The target is a thioesterase from Alistipes.

Target sequence: MARTLTTSIQKRFSDIDPFQHVNNVSQQMYFDVGKMEYYEKILGADALLGDLRIVTVSTSTSYLGQVRMTDPVRITTTCERIGTKSLTLFQQMLVGEEVRSESRSVMVVFDFPNQCSRPVPDEWRRRLLAE

Starting minibinder: DDDDLSEDELEDILLRKFIDYEEDGGSEETAEKIIKIAAKIVKKRNDKDLEKALKTLAEALKDGKVTPEDLIDLAALLF

A model of the two together, with the target as the first chain:
């Protein structure tokens, strides 16, 4: 339905706990990298540089399996719902074909100068639904 | 009076309460405020799905078992 983006993750030494697994905080940061790349490539650089901001309202993450130091990590990001003022993003952290974590986030479009929420711009809707 | 506020004004107040909830580590006090403001929006919209999501959150709060999924469901319907 909506466009899916796959983001490759370059792990850092600091991401790894003493058991040679990627800790939960770093996994959240990987999901955030996926979100940023999604906005940049799907919505365009102007979405990141303009007066409108994308604010996280709520996030739910399930840690379904371990991610090891040597695992090549990819994040998939999909917009599964577009509301009047919001996007719901669904993300999965993949090692090969296995889902090791998944996260769902509701994001609201925020007008920074006026300090209020705004409808998702029509251009953003078109780009989210393109193809 | 809150009854004079537009739906958009209520939604902006609610947005702040969701942000507060994340910042305060998920306090029951802030969850209660979310429920109160969301109830006013439910009344204006007459939306059965939103009403159900709000009831689920309210029941979870009474049991001390608010989940992130409860908040995701409510937020997705409100905004």
């Amino acid at each position: 339905m909506a466009r899916t983006l796959t983001t490759s993750i370059q792990k850092r030494f600091s991401d790894i706990d003493p058991f040679q697994h990627v800790n939960n905080v770093s996994q959240q940061m990987y999901f955030d990298v996926g979100k940023m790349e999604y906005y940049e490539k799907i919505l365009g650089a102007d979405a990141l540089l303009g007066d409108l901001r994308i604010v996280t309202v709520s996030t739910s993450t399930s840690y379904l399996g371990q991610v090891r130091m040597t695992d090549p990590v990819r994040i998939t990001t999909t917009c599964e719902r577009i509301g009047t003022k919001s996007l719901t993003l669904f993300q999965q952290m993949l090692v090969g074909e296995e889902v090791r974590s998944e996260s769902r986030s509701v994001m609201v479009v925020f007008d920074f100068p006026n300090q209020c929420s705004r409808p998702v711009p029509d251009e953003w809707r078109r780009r989210l639904l393109a193809e | 009076d809150d009854d004079d506020l537009s739906e958009d004004e209520l939604e902006d107040i609610l947005l702040r309460k969701f942000i507060d909830y994340e910042e305060d580590g998920g306090s029951e006090e802030t969850a209660e405020k979310i429920i109160k403001i969301a109830a006013k929006i439910v009344k204006k919209r007459n939306d059965k799905d939103l009403e159900k999501a709000l009831k689920t959150l309210a029941e979870a709060l009474k049991d001390g078992k608010v989940t992130p999924e409860d908040l995701i469901d409510l937020a997705a319907l409100l905004f």

Nothing here was tested in the lab: the structures and all effects on binding are model predictions.

### Mutant 1: R16F

R16F scored level with the starting design, which remained the running best. Arg16, in the binder's helix 1, had no persistent contact, whereas Phe16 lay against the target's Phe110. Pairing aromatic rings can bury hydrophobic surface, but here it brought no predicted benefit.

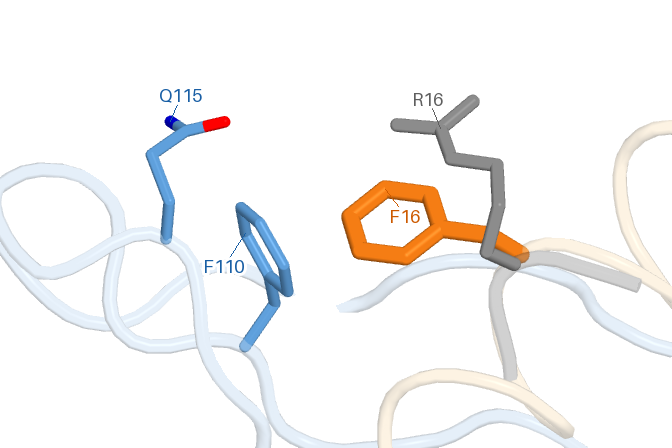
R16F near Phe110 and Gln115, with the old side chain gray, the new one orange and target residues blue. Here and below, any dashes link polar atoms that lie close in one sampled model; the text goes by what most predictions agree on, which may be fewer bonds.

### Mutant 2: A75N + A76D

The predicted effect of A75N + A76D was strongly negative. In helix 4, Ala75 had rested on the target's Val106, while Ala76 grazed Arg81, Thr88 and Val106. The mutant could not be placed reliably. Larger polar groups probably fit poorly against the valine, though either substitution could have been responsible.

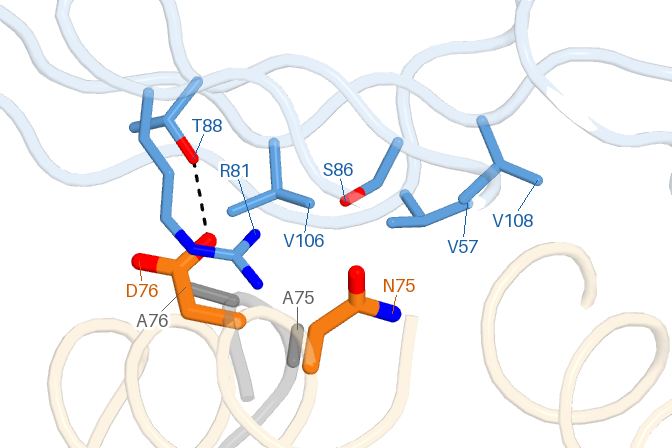
A75N + A76D beside the target's Arg81, Thr88, Val106 and Val108.

### Mutant 3: E22K + F79M

E22K + F79M scored far below the running best. In helix 1, Glu22 had only brushed the target's Val57, and Lys22 hydrogen-bonded to the Thr56 backbone. At the binder's C-terminus, Met79 kept phenylalanine's contact with Val108 and its backbone bonds to Thr84 and Lys85, but lost those to Ser86. The binder's Pro68 also left Ser60, suggesting a shift that the new hydrogen bond did not offset.

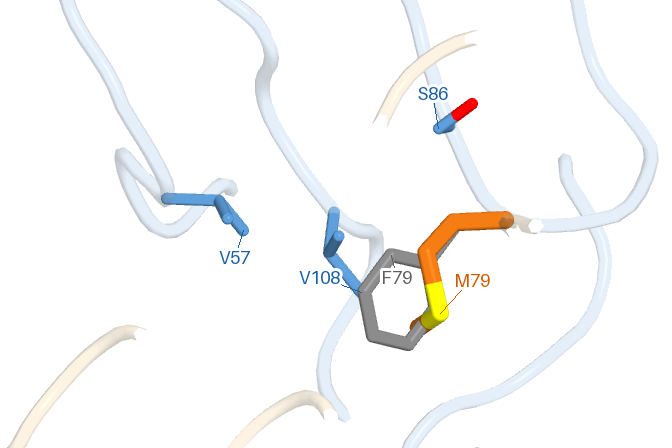
F79M with the target's Val57, Ser86 and Val108.

### Mutant 4: E11N + D12E

For E11N + D12E, both in helix 1, the predicted effect was negative. Glu11's salt bridge to the target's Lys85 became a neutral hydrogen bond. Glu12 preserved aspartate's contacts with Cys116 and Ser117 and reached Lys85 too, but the binder's Asp8 lost its own bridge to that lysine. The rearranged charges seemed a poorer match.

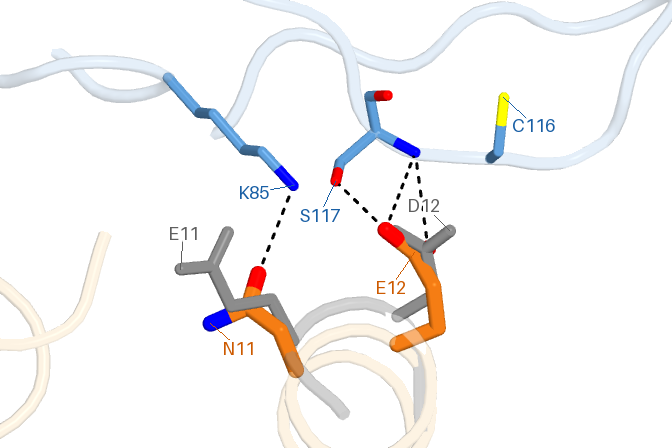
E11N + D12E around the target's Lys85, Cys116 and Ser117.

### Mutant 5: D12F + L15G

D12F + L15G fell far below the running best, and the model found no convincing complex. Phenylalanine could not reproduce Asp12's side-chain hydrogen bonding to the target's Ser117. Glycine removed the leucine that had covered Val108 and Phe110, and it also tends to destabilize helices. Either loss may have mattered.

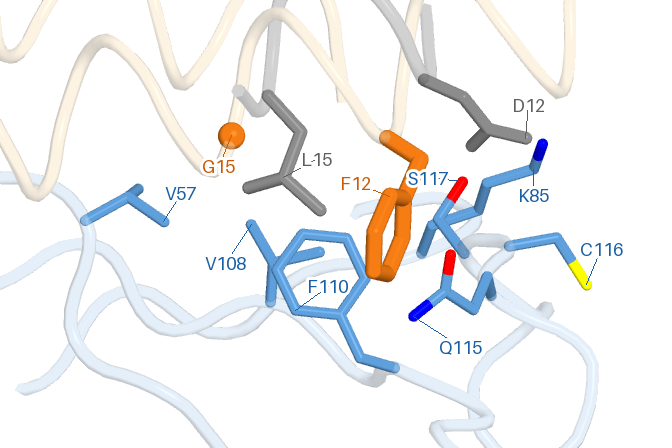
D12F + L15G facing the target's Val108, Phe110, Cys116 and Ser117.

### Mutant 6: F18M + E22R

F18M + E22R had an essentially neutral predicted effect. Met18 took over phenylalanine's contact with the target's Val57, suggesting that this helix 1 position did not need a ring. Arg22 hydrogen-bonded to the Thr56 backbone, but the pair was not kept.

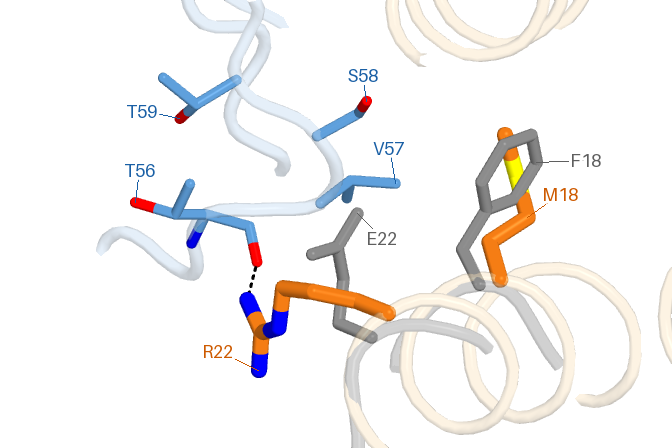
F18M + E22R along the target's Thr56, Val57, Ser58 and Thr59.

### Mutant 7: L71M

L71M scored above the starting design and became the running best. Both leucine and methionine at this helix 4 position only skimmed the target's Ser58, so direct contact did not explain the gain. However, the binder's Glu22 now settled against Val57 and Ser58 and hydrogen-bonded to the Thr59 backbone. The flexible methionine may have adjusted how the helices sat.

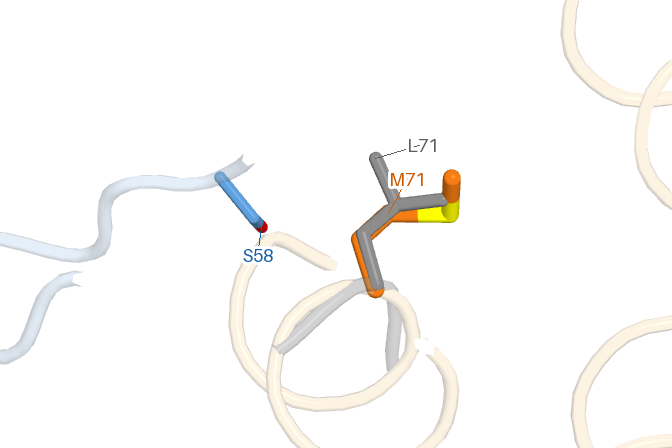
L71M next to the target's Ser58.

### Mutant 8: E11R

With E11R, the predicted effect was strongly negative. Glu11's salt bridge gave way to a positive charge close to the target's Lys85, and the binder's Ile19 lost contact with Val55. Repulsion plausibly disturbed the seating of helix 1.

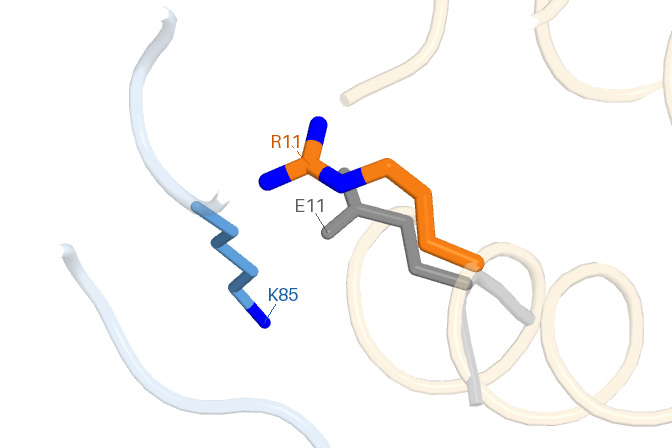
E11R beside the target's Lys85.

### Mutant 9: E22F

E22F scored far below the running best. Glu22 had lain along the target's Val57 and Ser58 while bonding to the Thr59 backbone; with phenylalanine, the binding mode became uncertain. A rigid ring unable to make that hydrogen bond probably suited this stretch of strand poorly.

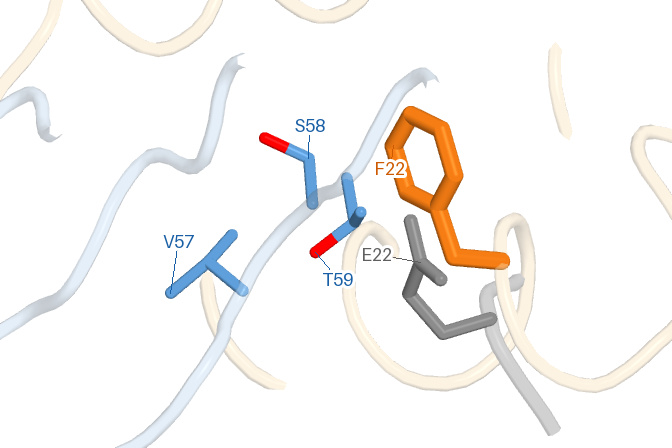
E22F by the target's Val57, Ser58 and Thr59.

### Mutant 10: A75W

The predicted effect of A75W was strongly negative, with no dependable placement of the binder. Alanine's methyl group had sat against the target's Val106, and tryptophan likely needed too much room. Together with mutant 2, this suggested that small size mattered here, beyond hydrophobicity.

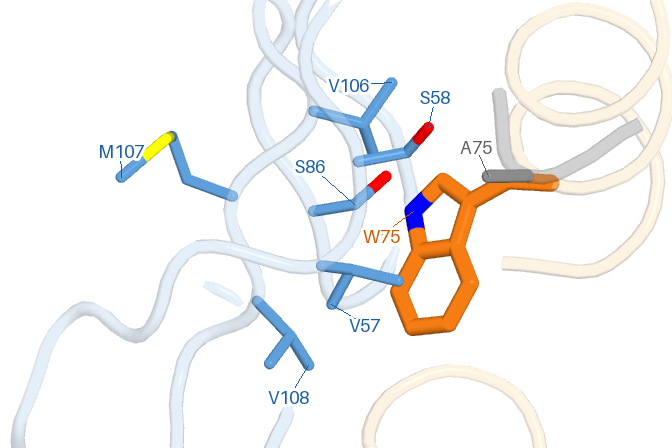
A75W among the target's Val57, Ser86, Val106 and Val108.

### Mutant 11: E11M + D12Y

E11M + D12Y landed far below the running best and gave no trustworthy complex. It removed both the glutamate paired with the target's Lys85 and the aspartate bonded to Ser117. Bulky, uncharged residues apparently matched this polar patch badly, although their separate costs were unknown.

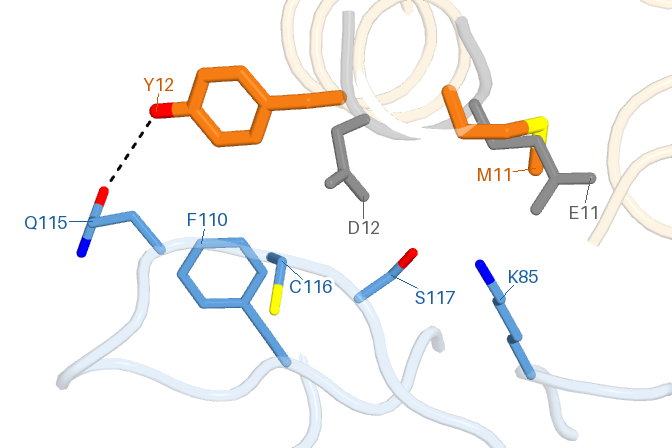
E11M + D12Y near the target's Lys85, Cys116 and Ser117.

### Mutant 12: F18L + E22R

F18L + E22R scored about even with the running best and was not carried forward. Leucine, like methionine earlier, maintained position 18's contact with the target's Val57. Arg22 exchanged glutamate's bond to the Thr59 backbone for one to Thr56 and stretched along Thr56, Val57 and Ser58, apparently a fair trade.

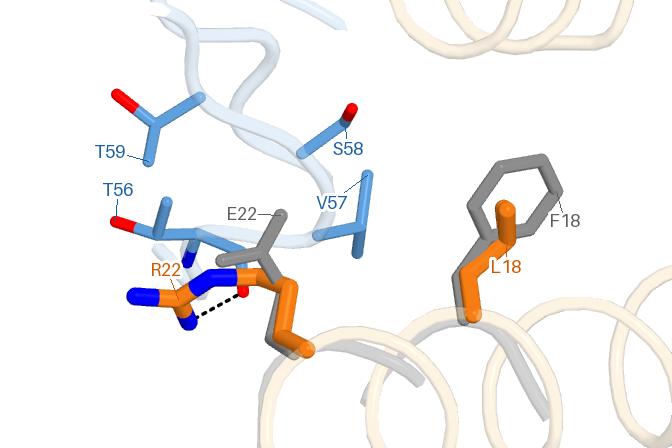
F18L + E22R against the target's Thr56, Val57, Ser58 and Thr59.

### Mutant 13: F79M

On its own, F79M had a negative predicted effect. Methionine again touched the target's Val108 but lost the hydrogen bonds to Ser86, and the binder's Pro68 and Glu69 came away from Ser60. Because the bonds lost at position 79 involved its backbone, the phenylalanine ring may have served to hold the terminus in position.

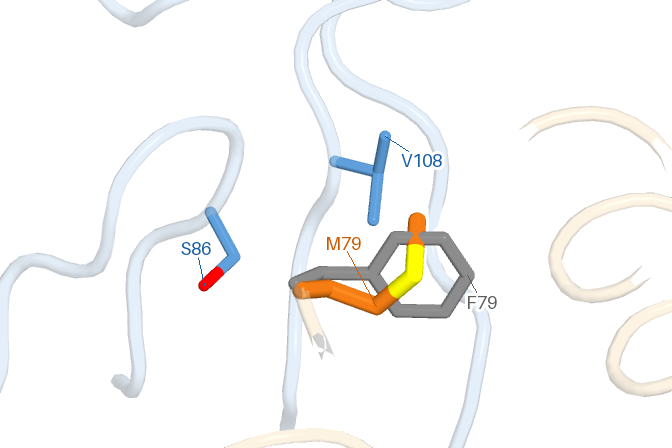
F79M beside the target's Ser86 and Val108.

### Mutant 14: E11G

E11G scored below the running best. Glycine made no lasting contact where glutamate had paired with the target's Lys85, and backbone hydrogen bonds from the binder's Ile72 to Ser58 and from Phe79 to Ser86 disappeared. The drop was smaller than with E11R, consistent with a missing attraction costing less than added repulsion.

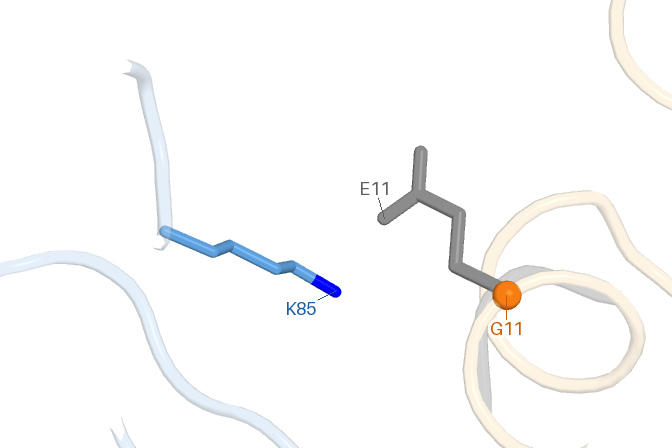
E11G near the target's Lys85.

### Mutant 15: E11K + P68A

For E11K + P68A, the predicted effect was strongly negative. Lys11 touched the target's Lys85 but could form no salt bridge. In helix 4, Ala68 kept proline's contact with Ser60, though Glu69 and Ile72 lost hydrogen bonds to that strand. Given E11R, charge reversal was the likelier cause, but P68A was never tried alone.

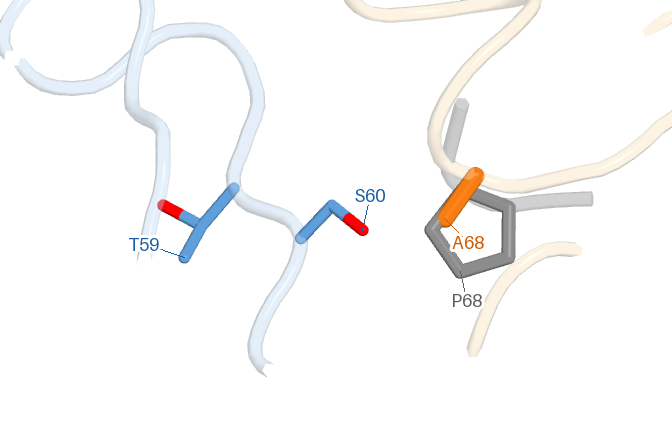
P68A by the target's Thr59 and Ser60.

### Mutant 16: E22R + I72V

E22R + I72V scored above the running best and replaced it. Arg22 traded the bond to the target's Thr59 backbone for one to Thr56, lying along Thr56 and Val57. In helix 4, Val72 retained isoleucine's contacts with Ser58, Thr59 and Arg104, gave up Ser105 and Val106, and gained Ser60. The smaller side chain may have seated the helix more comfortably, but neither substitution was tested alone.

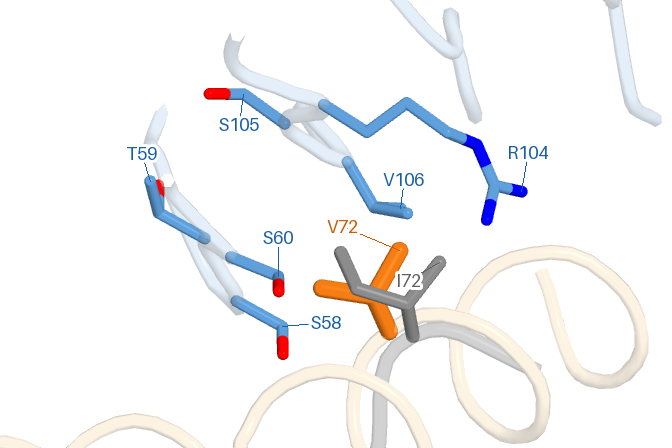
I72V among the target's Ser58, Thr59, Ser60, Arg104 and Val106.

### What the predictions favor

The best design overall carried E22R + L71M + I72V and scored far above the start, with a confidently modelled interface.

Final sequence: DDDDLSEDELEDILLRKFIDYREDGGSEETAEKIIKIAAKIVKKRNDKDLEKALKTLAEALKDGKVTPEDMVDLAALLF

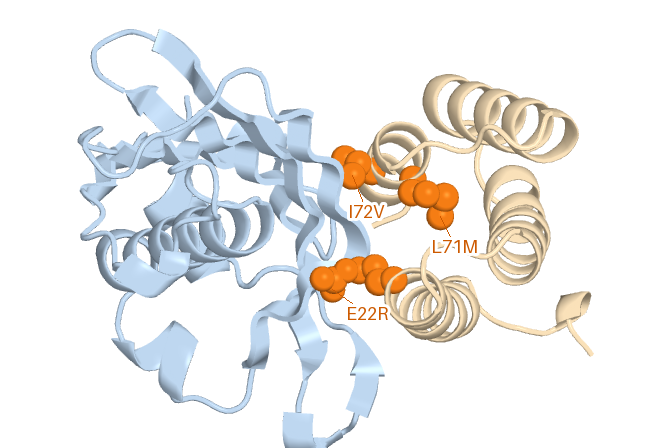
The final complex, with the target pale blue, the binder pale orange and side chains that differ from the start as orange spheres.

The predictions favor a binder that lays helices 1 and 4 across the target's strands and pairs acidic residues with its Lys85. On helix 1, that means Asp8 and Glu11 for the lysine, with Asp12 hydrogen-bonding to Ser117. Hydrophobic Leu15 and Ile19 cover the target's Val55, Val57, Val108 and Phe110, while position 18 appears to accept phenylalanine, methionine or leucine. Position 22 suits a flexible polar residue that can reach the strand backbone, such as arginine or glutamate.

On helix 4, the model prefers methionine at 71, a compact branched residue at 72 (valine, alongside Arg22) and alanines at 75 and 76, with Pro68 and Glu69 meeting the target's Ser60. The terminal Phe79 rests against Val108 while its backbone bonds to Thr84, Lys85 and Ser86.

The predictions argue against removing or, especially, reversing the charge at 11, putting an aromatic ring at 22, enlarging Ala75, or replacing Phe79 with methionine. Aromatics at 12 and glycine at 15 also look risky, though they appeared only in combinations.